Mutating a nanobody against a DUF305 protein

The target was a DUF305 domain-containing protein from Alphaproteobacteria.

Target sequence: MQNYRIDNLHPEISMKPALLAAFLLAPLPLLAQEADHSGHMMHGNESPATMAFMEANMKMHGAMEIEYTGDADIDFVRGMIAHHQGAIDMARVVLEHGDDPEVKKLAEEIIAAQESEIRWMTEWLEKNGG

Starting nanobody, numbered sequentially along the chain: EVQLVESGGGLVQPGGSLRLSCAASGFLFRYYTMSWVRQAPGKGLEWVADIFSNPDDTYYVDSVKGRFTISRDNAKKSLYLQMNSLRAEDTAVYYCARTAFFQGPSRIYDHRGQGTLVTVSS

Predicted complex (target, then binder):
Amino acid sequence: MQNYRIDNLHPEISMKPALLAAFLLAPLPLLAQEADHSGHMMHGNESPATMAFMEANMKMHGAMEIEYTGDADIDFVRGMIAHHQGAIDMARVVLEHGDDPEVKKLAEEIIAAQESEIRWMTEWLEKNGG
Amino acid sequence: EVQLVESGGGLVQPGGSLRLSCAASGFLFRYYTMSWVRQAPGKGLEWVADIFSNPDDTYYVDSVKGRFTISRDNAKKSLYLQMNSLRAEDTAVYYCARTAFFQGPSRIYDHRGQGTLVTVSS
């Protein structure tokens, strides 16, 4: 059975920045940046491109957490589909928001190659019970 | 805002043909995998066909192979399904859908249109 109920992956996990833990005040380099700590980067950049990359990353992370069967062939193929989709999502972000033609060319090539491999992997799983 | 609008459904006799169209807007259509899915009366959604960003990369459910052809026109942001040799079991609402990602062999869709009804009846 191949058909699946339509699921929305809900990357809408709202990242409320309750990140007030300050471990150590750094010296002068921090005067130029107000939010330079890792967990506090939620306030650092809210450009449309940054939000899109964060969403793609969160979606890929969730999709990569597959339930392992113990069959290395099946588990590899399932995980690699998720990994490839993450690369495609990031390529789409740069095609929408980027402006460097060489980076956009690379992104187009990534999409084409990774879609071809996803097709192979999907067909393999259908034939092999995955 | 992503929009997908299907058209071309109707009533047709067994053995007949229909061509479905889907107009897409609000996203970079040419870089997305697009699908047709259908829902027969009283049944769940069934995947029918995929077309990848490369229009030559197509994939079909076995029950429609050789009868249905998915195609796309990236310049017009349009998706098509040519349906030939129609059978009563092809009766369904047909949806144009954007594939968000694959989960194993399954497709996860993040957008679909409102559908177009195809009725195959004598």
């Amino acid at each position: 059975m191949q058909n699946y109920r339509i699921d929305n992956l809900h990357p809408e996990i709202s990242m409320k920045p309750a990140l007030l833990a300050a471990f150590l005040l750094a010296p002068l380099p921090l005067l130029a940046q107000e939010a330079d700590h890792s967990g506090h980067m939620m306030h650092g950049n809210e450009s449309p491109a940054t939000m899109a990359f964060m969403e793609a990353n969160m979606k890929m992370h969730g999709a990569m957490e597959i339930e392992y069967t113990g069959d290395a062939d099946i588990d590899f193929v399932r995980g690699m589909i998720a990994h490839h989709q993450g690369a495609i999502d990031m390529a789409r972000v740069v095609l929408e928001h980027g402006d460097d033609p060489e980076v956009k060319k690379l992104a187009e090539e990534i999409i084409a190659a990774q879609e071809s491999e996803i097709r192979w992997m999907t067909e393999w799983l259908e034939k092999n019970g995955g | 805002e992503v929009q997908l609008v299907e058209s071309g459904g109707g009533l047709v006799q067994p053995g007949g043909s229909l061509r479905l169209s889907c107009a897409a807007s609000g996203f970079l259509f040419r870089y997305y995998t697009m699908s047709w899915v259908r829902q027969a009366p009283g049944k769940g959604l069934e995947w029918v066909a995929d077309i990848f960003s490369n229009p030559d990369d197509t994939y079909y459910v076995d029950s429609v192979k050789g009868r249905f052809t998915i195609s796309r026109d990236n310049a017009k942001k349009s998706l098509y399904l040519q349906m030939n040799s129609l059978r009563a079991e092809d009766t369904a609402v047909y949806y144009c859908a954007r594939t968000a990602f694959f989960q194993g062999p399954s497709r996860i869709y993040d957008h679909r249109g409102q559908g177009t009804l195809v009725t195959v009846s004598s």

All structures and binding outcomes here are computed predictions, and none was measured in an experiment.

Round 1 made F102->S in the nanobody's CDR3, and predicted affinity decreased. The phenylalanine had rested against target I118, and with serine the complex could not be modelled reliably. Losing that hydrophobic contact was a plausible cause. The starting sequence remained the working design.

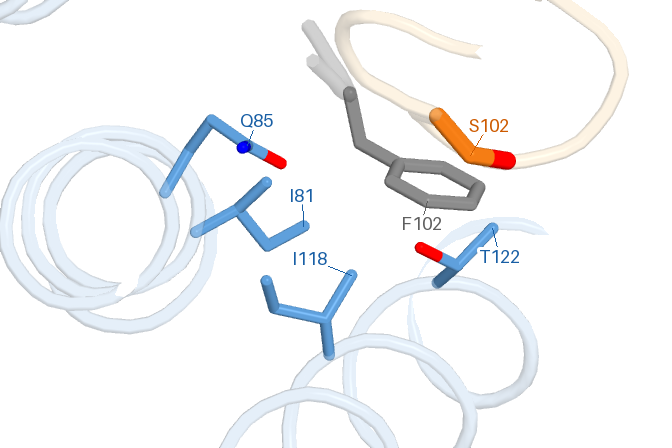
F102->S near target I81, Q85, I118 and T122, with the old side chain gray, the new one orange and target residues blue. Throughout, dashed lines are the polar contacts of just the one model drawn; some don't hold up in repeat predictions, and the text doesn't count them.

Round 2 tried F102->Y, which left predicted binding about the same. Tyrosine kept the contact with target I118 and added I81, but the pose shifted and binder L45 and Y109 left target I6. The gains and losses may have cancelled, and the mutation was not kept.

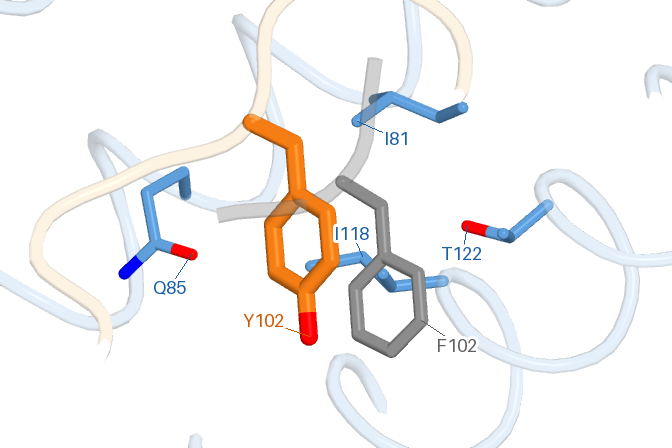
F102->Y with target I81, Q85, I118 and T122.

Round 3 combined L28->K + Y31->G + F52->M + P105->A across all three CDRs, and the predicted effect was strongly negative. No reliable pose emerged. Binder Y31 had hydrogen-bonded to target R92 and E108 and lain against L95 and I111. Binder L28 had touched target L95 and E96, F52 had met E115 and R119, and P105 had met L125 and G130. Stripping away the tyrosine ring looked costly, but no single mutation could be blamed. All were dropped.

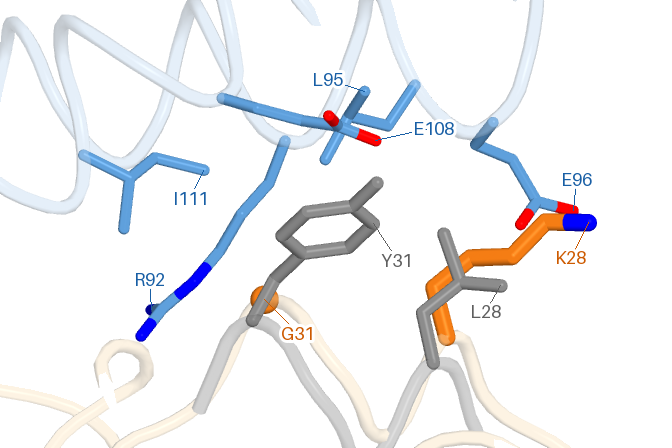
Y31->G and L28->K with target R92, L95, E96, E108 and I111.

Round 4 brought F52->Y + S53->T + F102->S + S106->Q to CDR2 and CDR3, and the nanobody was predicted to bind better. Y52 stayed against target E115 and R119, while T53 kept serine's hydrogen bonds to E115 and added packing, plausibly through its extra methyl group. S102 formed a backbone-to-backbone hydrogen bond with target A82, and Q106 had no lasting contact.

In the shifted pose, binder F101 left target K59 but gained I118 and a backbone hydrogen bond to Q85. Since F102->S had been unfavorable alone, its effect may have depended on the accompanying changes. All four entered the working design, with none individually credited.

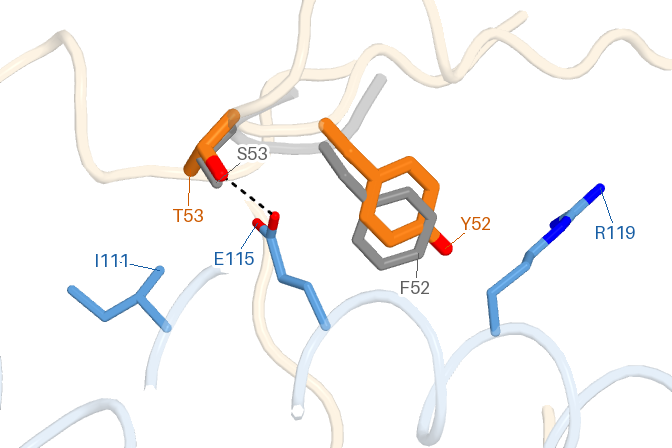
S53->T and F52->Y with target I111, E115 and R119.

In round 5, F101->S in CDR3 lowered predicted affinity. Phenylalanine had lain against target I118 and T122 and bonded to Q85 through its backbone, whereas serine merely touched Q85. Binder S102 and Q103 also lost hydrogen bonds, suggesting that the ring helped seat the loop. F101 stayed.

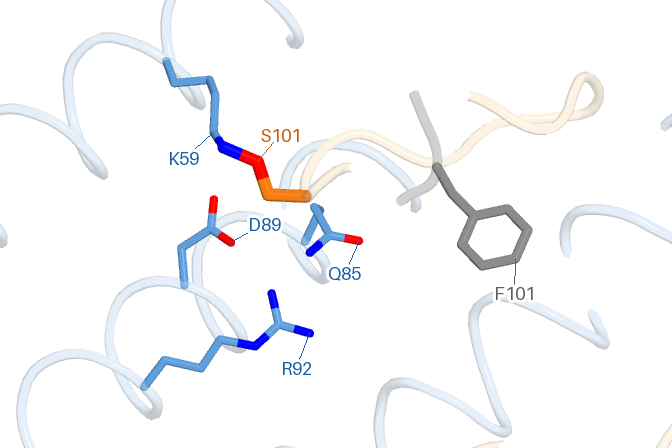
F101->S with target K59, Q85, D89 and R92, the old binder overlaid on the new pose.

Round 6 changed the neighboring position with A100->D, and the predicted effect was positive. Aspartate preserved alanine's contact with target Q85 and added a salt bridge to K59. That charge pairing apparently outweighed the nearby negative charge of target D89, the loss of hydrogen bonds from binder S102 and Q103, and F101's lost contact with target T122. D100 joined the working design.

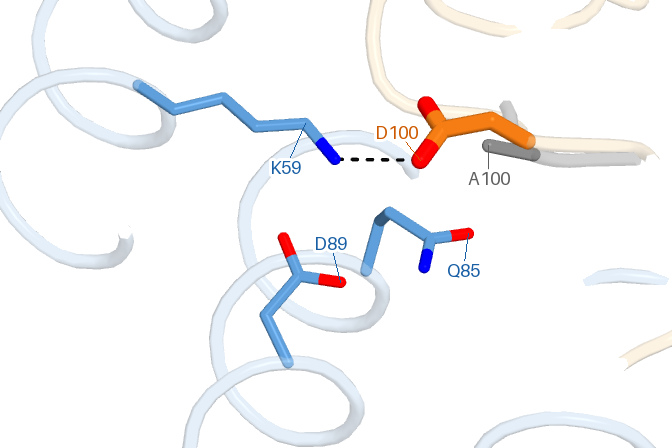
A100->D with target K59, Q85 and D89.

With L28->R in CDR1, the round 7 design was predicted to bind worse. Leucine had nestled against target L95 and E96. Arginine formed a salt bridge with E96 and a hydrogen bond to the L95 backbone, but no longer packed against L95. Hydrophobic contact may have been worth more here than polar bonds, which compete with water. L28 was retained.

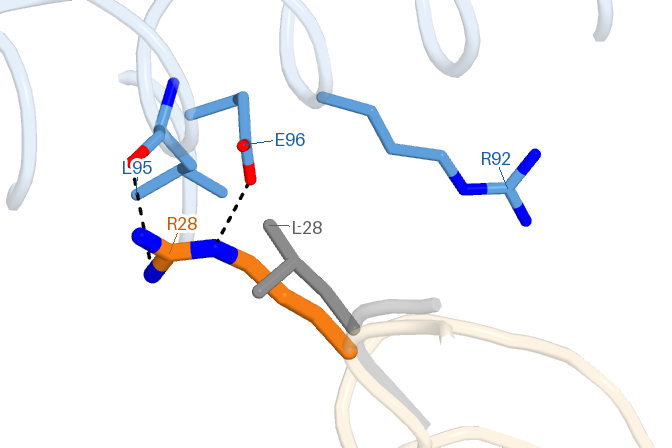
L28->R with target R92, L95 and E96.

Round 8 tested D100->H, and predicted affinity fell. Histidine still touched target Q85, and the shifted pose brought binder Q103 onto target I66, but the salt bridge to K59 was gone. This supported a role for the negative charge, and D100 stayed.

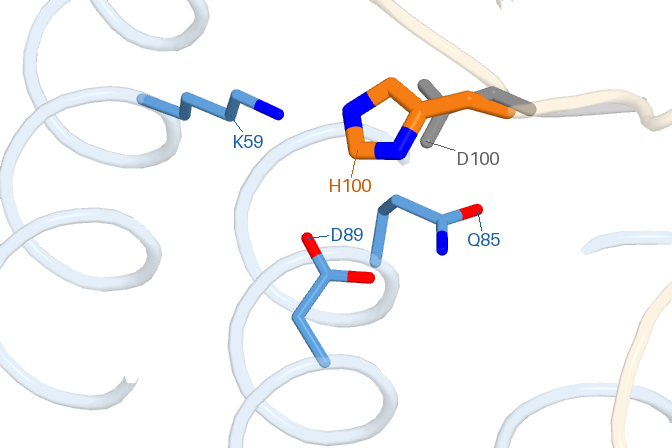
D100->H with target K59, Q85 and D89.

Round 9 applied D56->S + S102->F + Q103->E + P105->G to CDR2 and CDR3, and predicted affinity decreased sharply. Binder positions 56 and 103 had no stable contacts before or after. As the pose shifted, F102 reached target I81 and I118 and binder Q106 met target Y4, but G105 only grazed T122 and L125, where proline had packed. Added bulk at 102 or a floppier loop could have been responsible. The set was discarded.

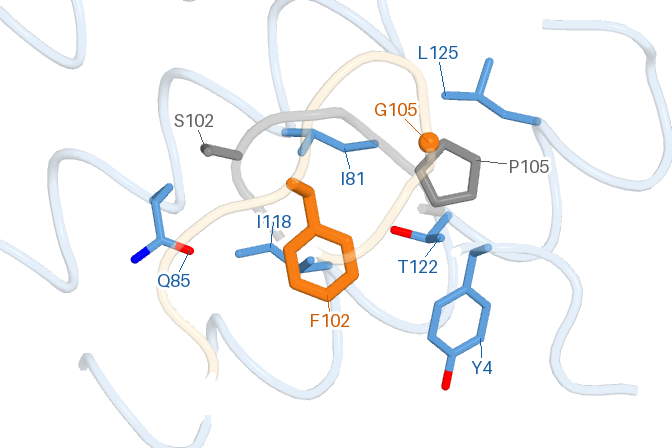
S102->F and P105->G with target Y4, I81, Q85, I118, T122 and L125, the old binder overlaid on the new pose.

Round 10 revisited F101->S, now beside D100, and the predicted effect was negative. The pose moved, yet serine kept both the backbone hydrogen bond to target Q85 and the contact with I118. The contacts alone did not explain the result, though serine offers much less hydrophobic surface. The working design kept phenylalanine.

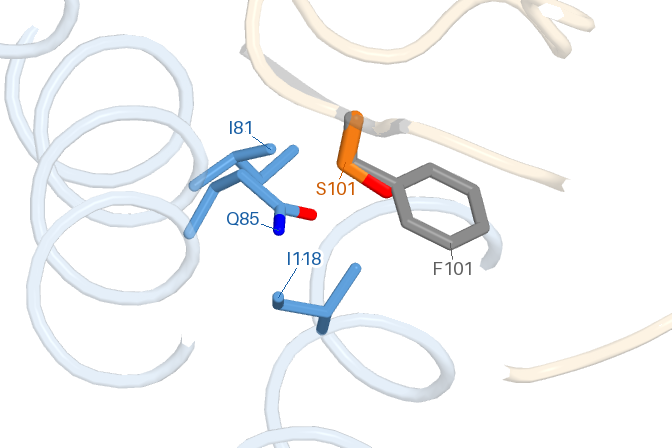
F101->S with target I81, Q85 and I118.

In round 11, T33->V in CDR1 increased predicted affinity. Threonine had hydrogen-bonded to target E115, while valine, similar in shape but lacking the hydroxyl, only brushed R92 and E115. The contacts gave no clear reason for the gain, although the bond may have been dispensable with binder T53 already engaging E115. V33 was carried forward.

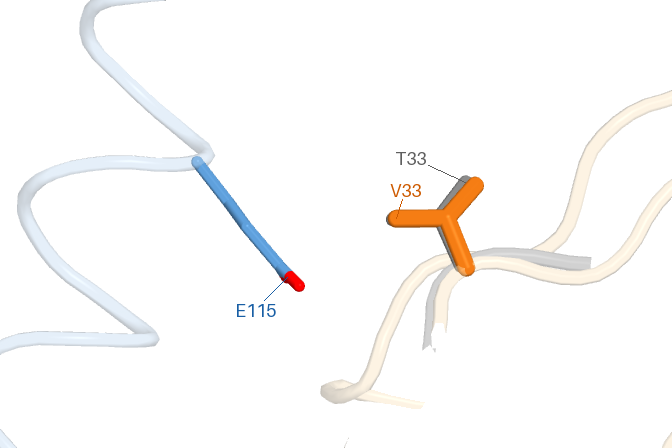
T33->V with target E115.

Round 12 made Y52->F in CDR2, with an essentially neutral predicted effect. Phenylalanine remained against target E115 but lost R119, and binder D100 no longer sat close to target D89. The tyrosine hydroxyl seemed to matter little overall, and Y52 was left in place.

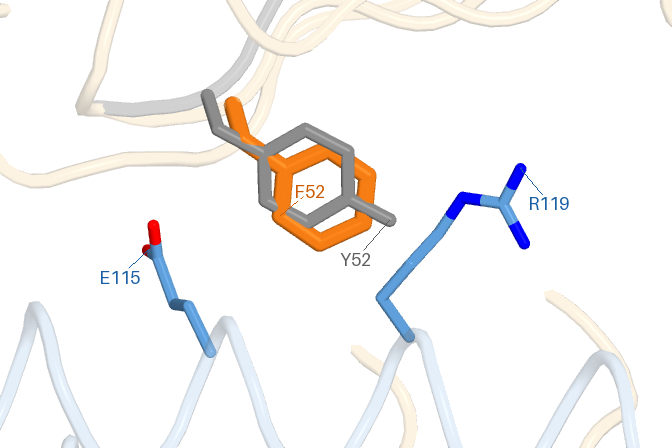
Y52->F with target E115 and R119.

Round 13 introduced T53->N next door, and the design was predicted to bind far worse. Threonine had packed against target I111 and E115 and bonded to E115 through both backbone and side chain. Asparagine kept only the backbone bond, in a shifted pose. The site appeared to suit a compact hydroxyl-bearing residue, and T53 stayed.

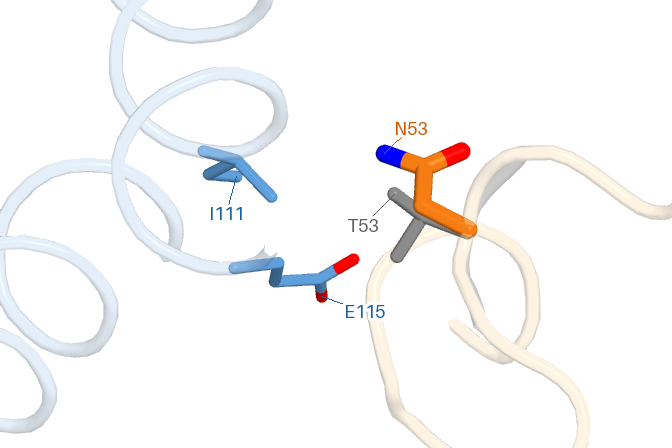
T53->N with target I111 and E115.

For P105->Y in CDR3, tried in round 14, the predicted effect was negative. Proline had sat against target T122 and L125, whereas tyrosine left both for R78 as the pose moved. The ring was perhaps too large for that patch of helix, and the mutation was dropped.

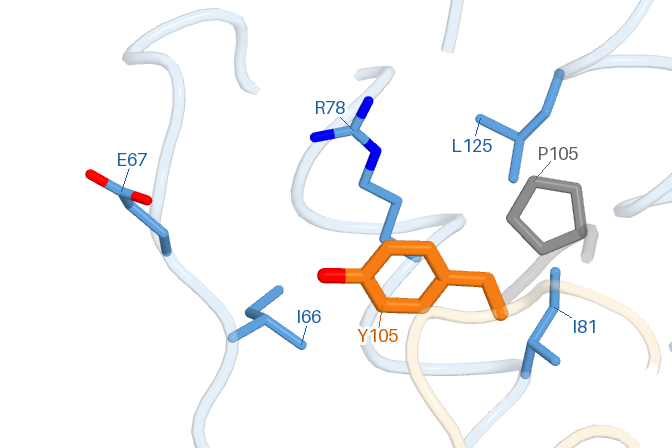
P105->Y with target I66, E67, R78, I81 and L125, the old binder overlaid on the new pose.

Round 15 made S102->Y, and predicted affinity dropped steeply. Serine had only skimmed target K59, A63, A82 and Q85. Tyrosine pressed against I81, I118 and T122, and the nanobody adopted a different pose. Tyrosine had been tolerated in round 2, but here it may have competed with binder F101, which had since settled on target I118. S102 was kept.

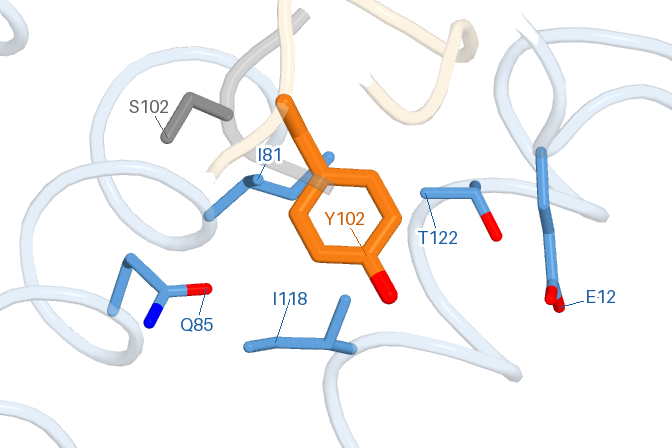
S102->Y with target E12, I81, Q85, I118 and T122, the old binder overlaid on the new pose.

The round 16 variant, P105->F, was predicted to bind worse. In a shifted pose, phenylalanine held on to target L125 and reached R78 but lost T122. Together with the tyrosine result, this pointed to aromatic bulk as the likely problem. Proline remained.

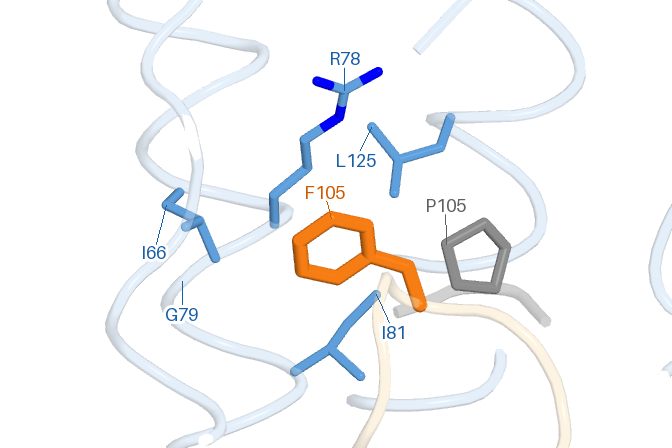
P105->F with target I66, R78, G79, I81 and L125, the old binder overlaid on the new pose.

Round 17 tried P105->L, and predicted affinity was about unchanged. Despite a shift in pose, leucine preserved the contacts with target T122 and L125 and added E126. Aliphatic packing on this patch seemed to matter more than proline's rigidity. The working design kept P105.

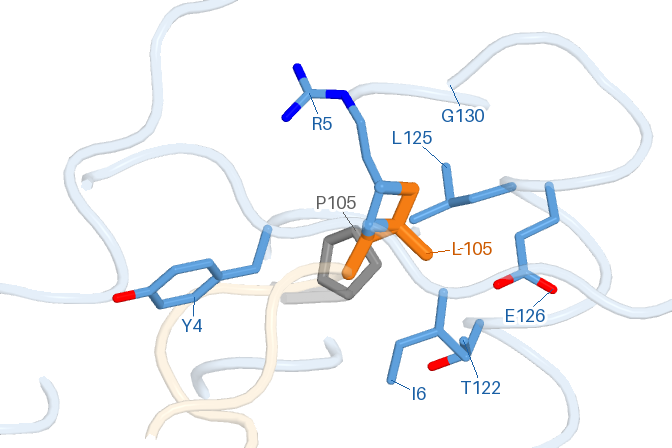
P105->L with target Y4, R5, I6, T122, L125, E126 and G130, the old binder overlaid on the new pose.

The best design came from round 11 and carried T33->V + F52->Y + S53->T + A100->D + F102->S + S106->Q. It was predicted to bind far better than the starting nanobody, with a confidently modelled interface.

Final sequence: EVQLVESGGGLVQPGGSLRLSCAASGFLFRYYVMSWVRQAPGKGLEWVADIYTNPDDTYYVDSVKGRFTISRDNAKKSLYLQMNSLRAEDTAVYYCARTDFSQGPQRIYDHRGQGTLVTVSS

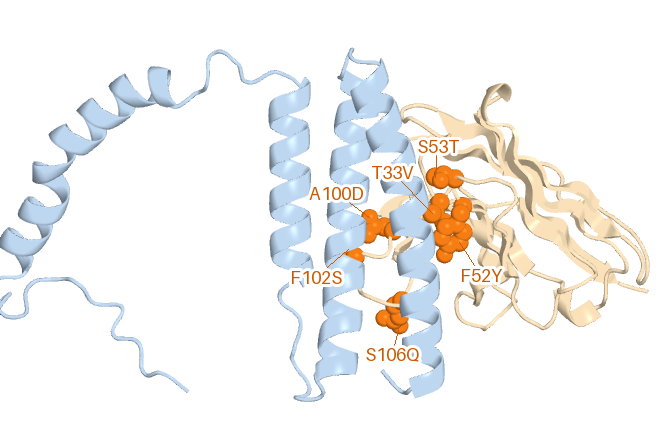
The whole final complex, with the target pale blue, the binder pale orange and side chains that differ from the start as orange spheres.

Against this helical surface, the predictions favored snug packing supported by a few well-placed polar groups. In CDR1, that meant leucine at 28 against target L95, with Y31 spanning target R92, L95, E108 and I111 and Y32 resting on R92, although neither tyrosine was tested alone. Valine was preferred to threonine at 33. In CDR2, either tyrosine or phenylalanine served at 52, beside a threonine at 53 that hydrogen-bonded to target E115, while Y59 lay against target R119.

In CDR3, the predictions favored aspartate at 100 for target K59, phenylalanine at 101 for I118, and proline or leucine at 105 for T122 and L125. A small residue suited 102 only after other positions had changed. They disfavored arginine at 28, asparagine at 53, histidine at 100, serine at 101, aromatic rings at 105, and a ring at 102 once binder F101 occupied target I118.